# Computed variants of a three-helix minibinder against a bacterial HTH domain

## Target and site

The target was an HTH cro/C1-type domain-containing protein from Bacteria; domains of this family commonly bind DNA. The binder was a 90-residue minibinder built from three helices. Every structure and every binding outcome reported here was computed, not measured.

Target sequence: MKKIETTDLKGFAEMMGVDYHLVLVKDQLIRKIKAECEKHQISQRKLAKRVPGLTHDRVSKIFNGQVGHMTVDKLIEILSHLDITAHITFEESEAA

Starting binder sequence: MEEIEKILNALLILISFVEKKLEEFAKSKDKEKFEEFNKKMQEFFENLIEKVSEMPGLSEEEKEKFKKEIKKYYKIYEQIYNKYKQLLKQ

In silico complex, binder last:
Amino acid sequence: MKKIETTDLKGFAEMMGVDYHLVLVKDQLIRKIKAECEKHQISQRKLAKRVPGLTHDRVSKIFNGQVGHMTVDKLIEILSHLDITAHITFEESEAA
Amino acid sequence: MEEIEKILNALLILISFVEKKLEEFAKSKDKEKFEEFNKKMQEFFENLIEKVSEMPGLSEEEKEKFKKEIKKYYKIYEQIYNKYKQLLKQ
């Protein structure tokens, strides 16, 4: 049975030297940014104008997933300009 | 369908870290690790395409759509690889 699994992504993250949980956090932030832009009909150009210091080129990179050099701080800042406050919760791992 | 989109979104984000990794190898002039990393990347993308081709529950049209997306991501990787390969030659 051939199925794409989360272990494939974890292996890829290890190859990059990146914490898989960071990838998931950035994914959630990017998906929320895109959803809010779609919901309020905000173009990439309009998003760039709305956020100080954000160019259209950088918005395009966000939508293309080119966020390796972009901090979580910046992604949260972009959401605040879309009137979204990011909230952090914590989960404990269960013992086996 | 949602699971594979989630995987592709995560893959897209992961590719954005490739530049930092390749830059590190190029700065250290470690040609062996640079090319070993490239070989692992090629193998990963080839395996991913094979898994999509054999996924149950997808139409042939859906399989082609996802393979096209994966190939697009690989081309992004290739552009970054070629950029830093030239730097390694300096």

The site combined a greasy helical surface with polar loop edges. Target L9, F12, A13, M15, M16, L22, V23 and I30 supplied most of the nonpolar area. Y20, K26, D27 and R31 added polar or charged groups on the helices. Two loop stretches, I4 to T7 and G65 to H69, framed the site, and G17 and V18 formed a further turn. The starting binder had no confidently modelled placement on this surface, so its individual contacts could not be read. Each variant was compared with the reference, meaning the best design up to that point.

## F17Y and F37N

Two phenylalanines were edited, F17 in binder helix 1 and F37 in helix 2. Neither had a reliable contact in the starting model. With F17Y and F37N in place, predicted binding stayed level, and the reference was kept. The new side chains could not be placed reliably either, so the contacts do not explain the result.

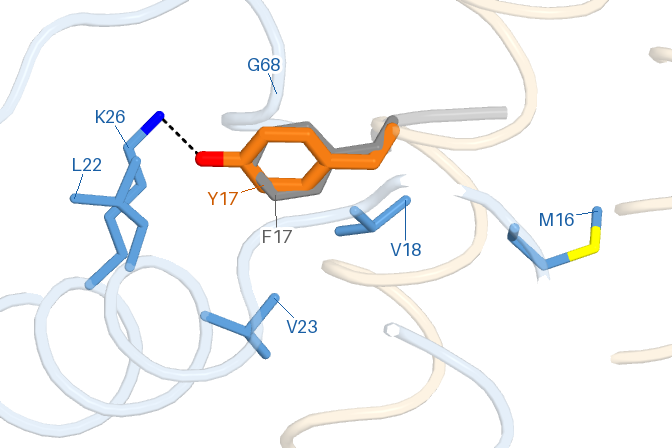
Close-up of F17Y with target residues M16, V18, L22, V23, K26 and G68; the old side chain is gray, the new one orange and the target's residues blue. Throughout, dashed lines are the polar contacts of just the one model drawn; the text counts only contacts that most of the models share.

## F37Y

F37 was edited again, this time alone and to tyrosine, which keeps the ring and adds a hydroxyl. It still had no dependable contact to lose. When F37Y was made in this binder, predicted binding to the target went up, and the edit was carried forward. Y37 lay against target M16 and hydrogen-bonded to its backbone. A side chain both aromatic and polar probably suited this spot, where a nonpolar residue sits beside exposed backbone.

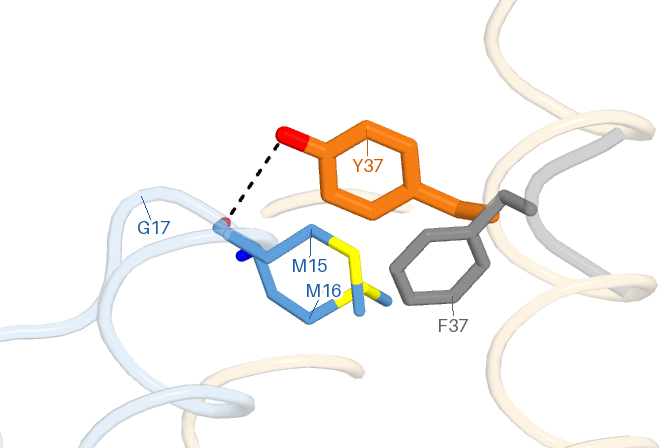
Close-up of F37Y with target residues M15, M16 and G17.

## A10Q and E23R

Both edits fell in helix 1. A10 made only slight contact with target L9 and V23, while E23 hydrogen-bonded to target H69. Status of A10Q with E23R: predicted affinity improved over the reference, and both edits were carried forward. Q10 hydrogen-bonded to target Y20 and D27 and also lay against V23, whereas R23 had no steady contact. The longer, polar Q10 plausibly helped, but the pair was not separated.

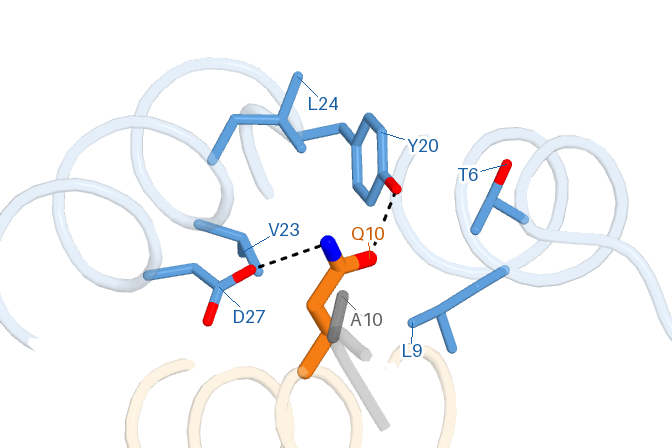
Close-up of A10Q with target residues T6, L9, Y20, V23, L24 and D27.

## S16T, F17N and F44I

In helix 1, S16 touched target G68 and F17 sat against V18, L22 and V23. In helix 2, F44 covered L9 and F12. Once the binder acquired S16T, F17N and F44I, the modelled complex was far less stable, and the reference was kept. None of the three new side chains had a dependable placement. Polar asparagine is a poor match for the nonpolar patch under F17, a likely contributor, though the edits were tested only together.

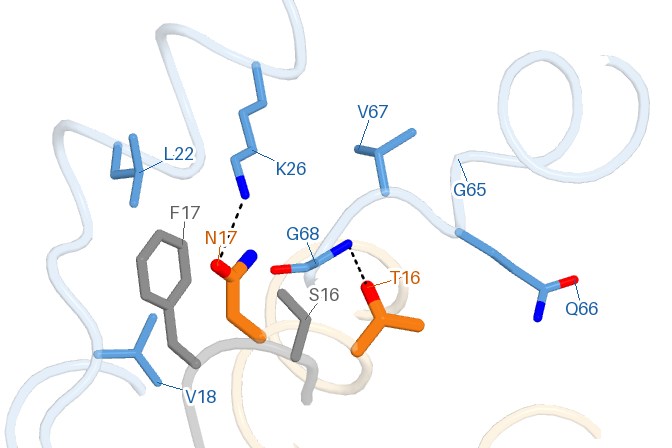
Close-up of F17N and S16T with target residues V18, L22, K26, G65, Q66, V67 and G68.

## L14I

L14, in the middle of helix 1, was buried against target L9, F12, A13 and V18. With L14I in place, predicted binding rose, and the edit was carried forward. I14 kept L9, F12 and A13 and exchanged V18 for V23. The two side chains are equally greasy and similar in size, so the gain probably reflects a better fit of shape rather than a change in chemistry.

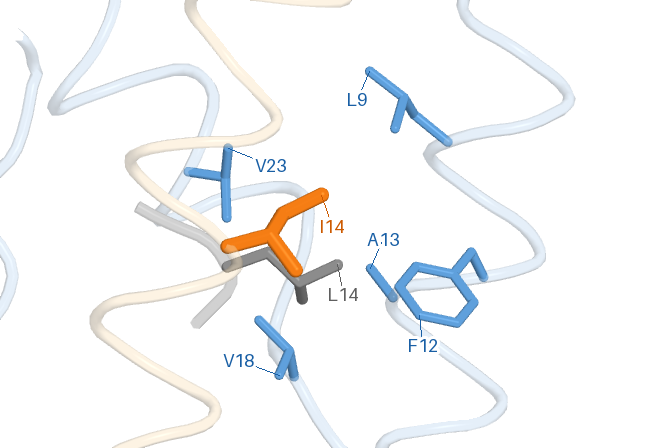
Close-up of L14I with target residues L9, F12, A13, V18 and V23.

## N47L

N47, in helix 2, had no steady contact with the target in the reference. When N47L was made, predicted binding to the target stayed put, and the reference was kept. L47 found no steady contact either, which fits the flat result.

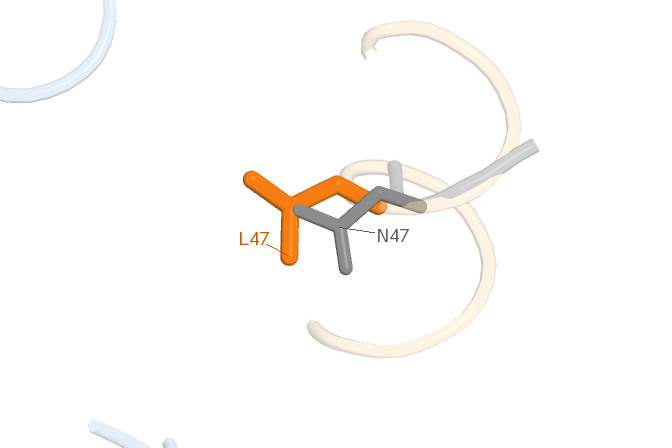
Close-up of N47L, with no target residue close enough to be drawn.

## L12A, Q42I and L48F

L12, in helix 1, leaned on target N64 and G65. In helix 2, L48 met target I4, and Q42 had no steady contact. Status of L12A with Q42I and L48F: predicted affinity improved over the reference, and all three edits were carried forward. A12 kept G65, F48 kept I4, and I42 still touched nothing steadily. Elsewhere, binder N9 gained a hydrogen bond to the backbone of target D27. The smaller residue at 12 may have let helix 1 settle closer, but this set does not show which edit mattered.

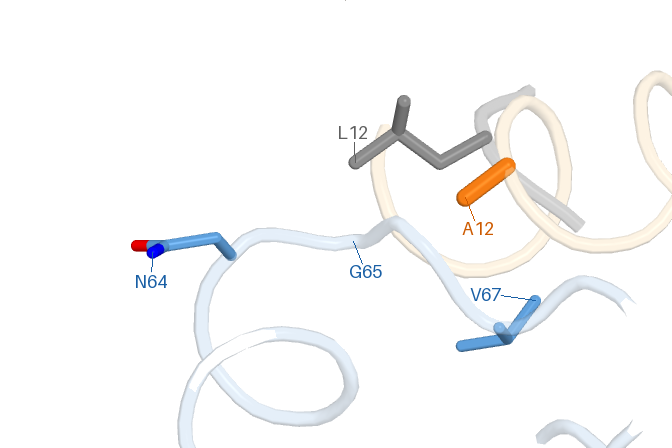
Close-up of L12A with target residues N64, G65 and V67.

## E2K and E43Q

E2, in the loop before helix 1, only grazed target R31, and E43 in helix 2 had no steady contact. Once the binder acquired E2K and E43Q, the modelled complex was as stable as before, and the reference was kept. Neither new side chain held a steady contact, consistent with two positions that contributed little.

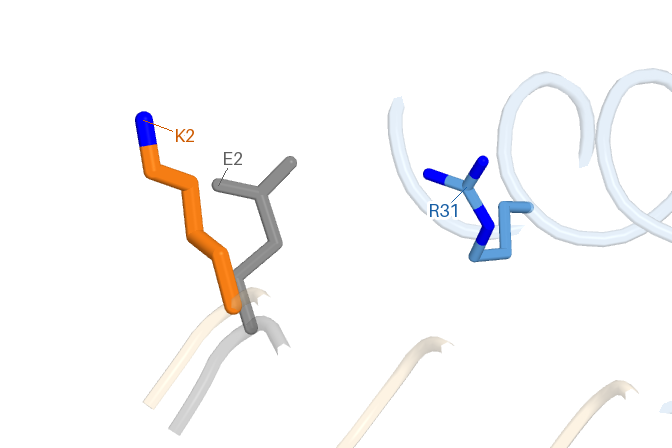
Close-up of E2K with target residue R31.

## K40A

K40, in helix 2, lay along target M15 and M16. With K40A in place, predicted binding stayed level, and the reference was kept. A40 still touched M16 but lost M15. The lysine's extra reach over this nonpolar surface apparently added little.

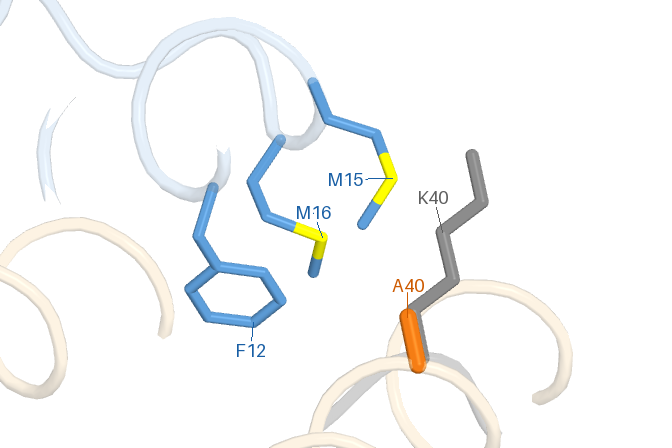
Close-up of K40A with target residues F12, M15 and M16.

## Q10E and M55L

Q10 hydrogen-bonded to target Y20 and D27 and rested on T6 and V23. M55, in the loop after helix 2, sat against target K3 and I4. When Q10E and M55L were made, predicted binding to the target went down, and the reference was kept. E10 kept Y20 but now sat near D27, which carries the same negative charge; L55 only grazed I4. Charge repulsion is a likely cost, though M55L was not tested apart from it.

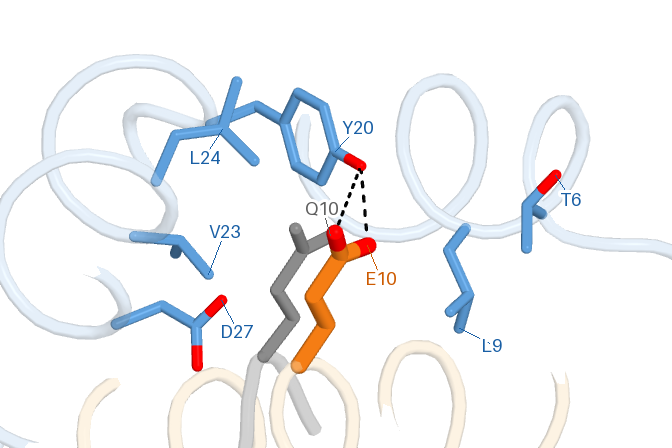
Close-up of Q10E with target residues T6, L9, Y20, V23, L24 and D27.

## I7L, A12Q, K51R and M55Y

In helix 1, I7 touched target I4, E5 and L9, and A12 touched G65. K51, in helix 2, touched I4, and M55 met K3 and I4. Status of I7L with A12Q, K51R and M55Y: predicted affinity diminished versus the reference, which was kept. Q12 gained a hydrogen bond to the backbone of G65, and R51 formed a salt bridge with target D8. L7, however, lost I4 and E5, and Y55 only grazed I4. New polar contacts evidently did not guarantee a better prediction, and the contacts do not single out a cause.

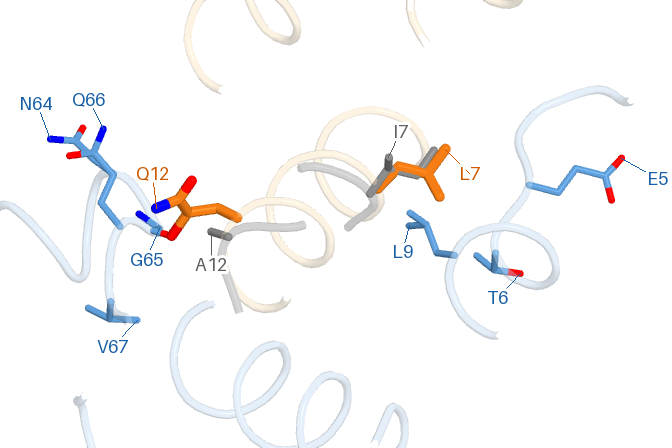
Close-up of I7L and A12Q with target residues E5, T6, L9, N64, G65, Q66 and V67.

## Q10S, A12L, Y37L and E54T

Q10 held target Y20 and D27, A12 sat on G65, and Y37 hydrogen-bonded to the backbone of M16. E54, late in helix 2, had no steady contact. Once the binder acquired Q10S, A12L, Y37L and E54T, the modelled complex was far less stable, and the reference was kept. S10 only grazed L9 and V23, and L37 still met M16 but without the hydrogen bond. The loss of polar contacts at 10 and 37 probably contributed, in shares that remain unknown.

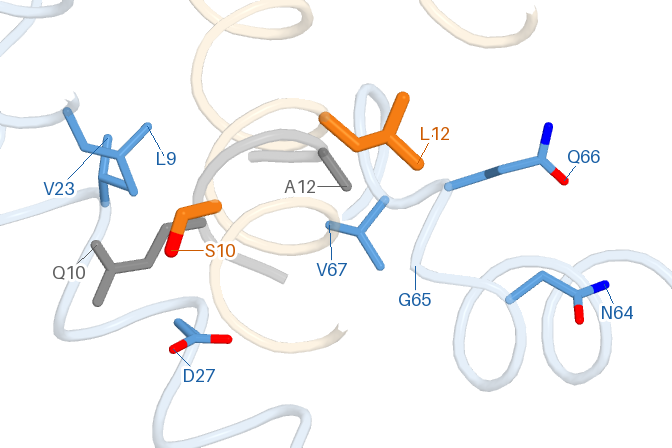
Close-up of Q10S and A12L with target residues L9, V23, D27, N64, G65, Q66 and V67.

## E2K, E5I, I13S and V52I

I13, in helix 1, was buried among target V23, K26, D27, I30 and V67. E2 and E5 only grazed R31, and V52 in helix 2 only grazed I4. With E2K, E5I, I13S and V52I in place, predicted binding fell far, and the reference was kept. S13 lost all of those side-chain contacts, leaving a backbone-to-backbone hydrogen bond with G65. Replacing a buried greasy residue with a small polar one is the likeliest cause, although the four edits were not separated.

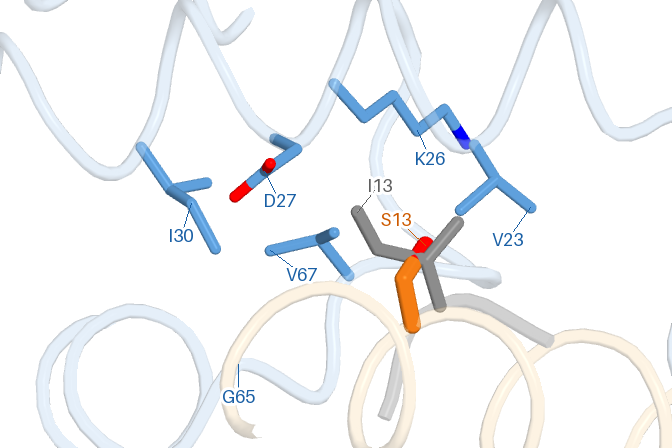
Close-up of I13S with target residues V23, K26, D27, I30, G65 and V67.

## E43Q

E43 was edited alone, again from a position without steady target contact. When E43Q was made, predicted binding to the target stayed put, and the reference was kept. Q43 made no steady contact either, so the removal of a negative charge here had no visible effect.

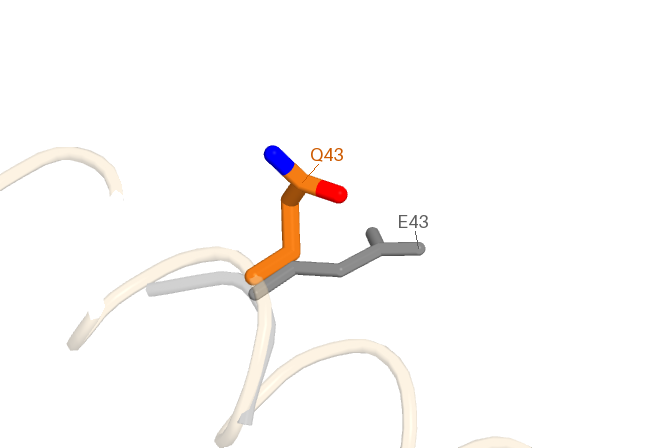
Close-up of E43Q, with no target residue close enough to be drawn.

## A12L

A12, which rested on target G65, was edited alone. Status of A12L: predicted affinity diminished versus the reference, which was kept. L12 touched both N64 and G65, yet N9 lost its hydrogen bond to the backbone of D27 and K6 moved off R31. The larger side chain probably crowded the helix against the loop, so one added contact did not pay for its bulk.

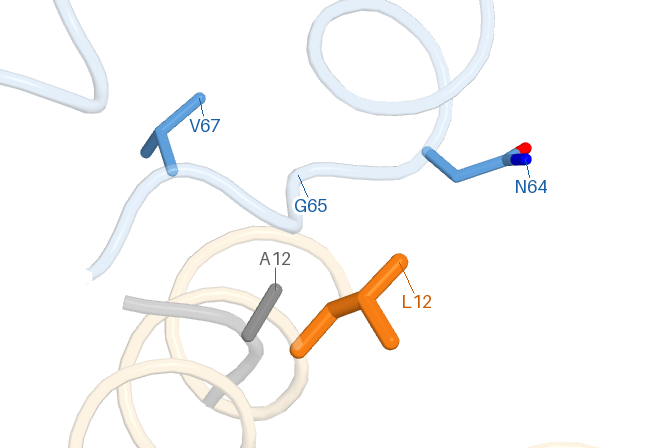
Close-up of A12L with target residues N64, G65 and V67.

## Q10I, F44M, M55S and K72N

Q10 bridged target Y20 and D27, F44 covered L9 and F12, and M55 met K3 and I4. K72, in helix 3, only grazed N64. Once the binder acquired Q10I, F44M, M55S and K72N, the modelled complex was less stable, and the reference was kept. I10 touched T6, L9, L24 and D27 but could not hydrogen-bond through its side chain; M44 kept only F12, and S55 and N72 had no steady contact. The lost polar contacts at 10 may have mattered, but the edits were not separated.

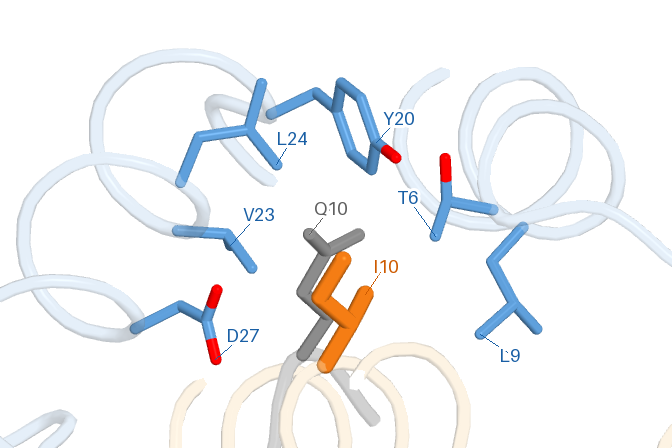
Close-up of Q10I with target residues T6, L9, Y20, V23, L24 and D27.

## K51N

K51, in helix 2, rested against target I4. With K51N in place, predicted binding stayed level, and the reference was kept. The shorter N51 had no steady contact, which suggests that the lysine's contact with I4 was worth little in this pose.

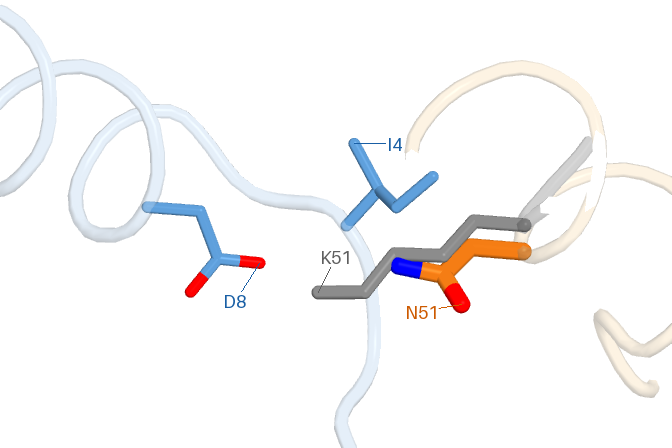
Close-up of K51N with target residues I4 and D8.

## I7E, K40A, E43Q and F44I

I7 touched target I4, E5 and L9; K40 lay on M15 and M16; F44 covered L9 and F12; and E43 had no steady contact. When I7E, K40A, E43Q and F44I were made together, predicted binding to the target went up, and all four were carried forward. The binder shifted on the target. A40 now met F12 and M16, I44 kept F12, Q43 reached I4, and E7 only grazed T7 and L9. K40A and E43Q had each been level alone, so the gain probably came from I7E, F44I or the combination; smaller side chains at 40 and 44 may have eased the shift.

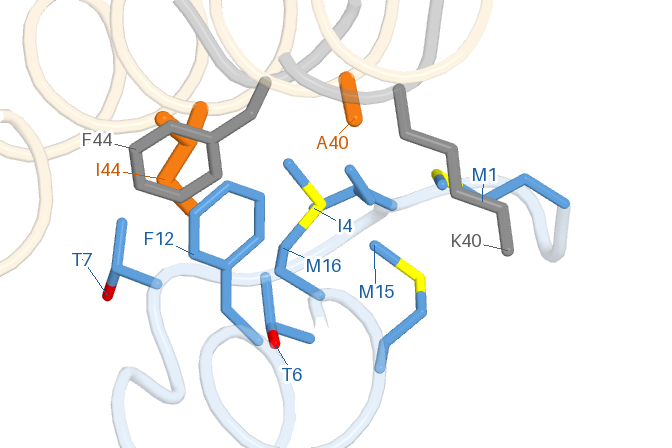
Close-up of K40A and F44I with target residues M1, I4, T6, T7, F12, M15 and M16.

## Final design

This last variant was the overall best, predicted to bind far better than the starting design, with a confidently modelled interface.

Final binder sequence: MEEIEKELNQLAIIISFVEKKLREFAKSKDKEKFEEYNKAMIQIFENFIEKVSEMPGLSEEEKEKFKKEIKKYYKIYEQIYNKYKQLLKQ

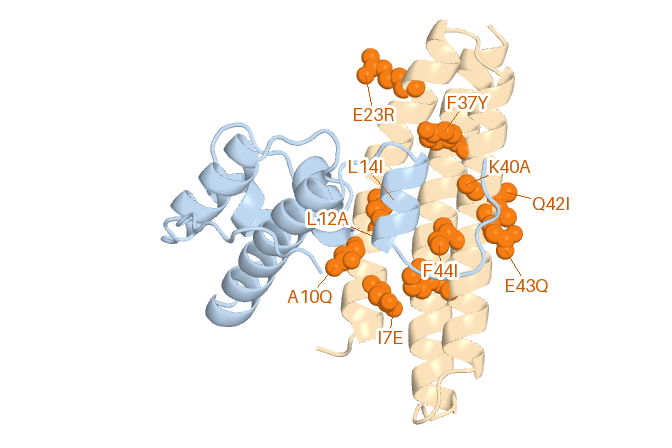
The whole final complex, with the target in pale blue, the binder in pale orange and the side chains that differ from the start as orange spheres.

## What this target wants from a binder

The predictions favor a greasy ridge on helix 1. In the final model, I13, I14 and F17 covered target L9, F12, L22, V23 and I30. Isoleucine at 14 was supported by a single edit. The cases for a nonpolar residue at 13 and an aromatic one at 17 rest on polar replacements that did far worse in mixed sets.

Around that ridge, the predictions favor polar side chains that meet the target's loops and exposed backbone. Tyrosine at 37 was supported on its own and contacted M16. Glutamine at 10 reached Y20 in the final model; glutamate, serine and isoleucine there all appeared in weaker variants, but never alone. S16, K20, K21 and N47 also hydrogen-bonded to target backbone. N47 did so only after the binder shifted, so a position that is idle in one pose may matter in another.

Position 12 favors a small residue: leucine alone weakened the prediction despite an extra contact. Position 40 tolerates alanine, and position 44 accepts isoleucine in the final setting, though the same edit also appeared in a much weaker set. The predictions advise against bulk at 12, polar replacements at 13 and 17, and, more tentatively, a negative charge at 10 near D27. They also caution against counting contacts: some gains brought no benefit, and some losses cost nothing.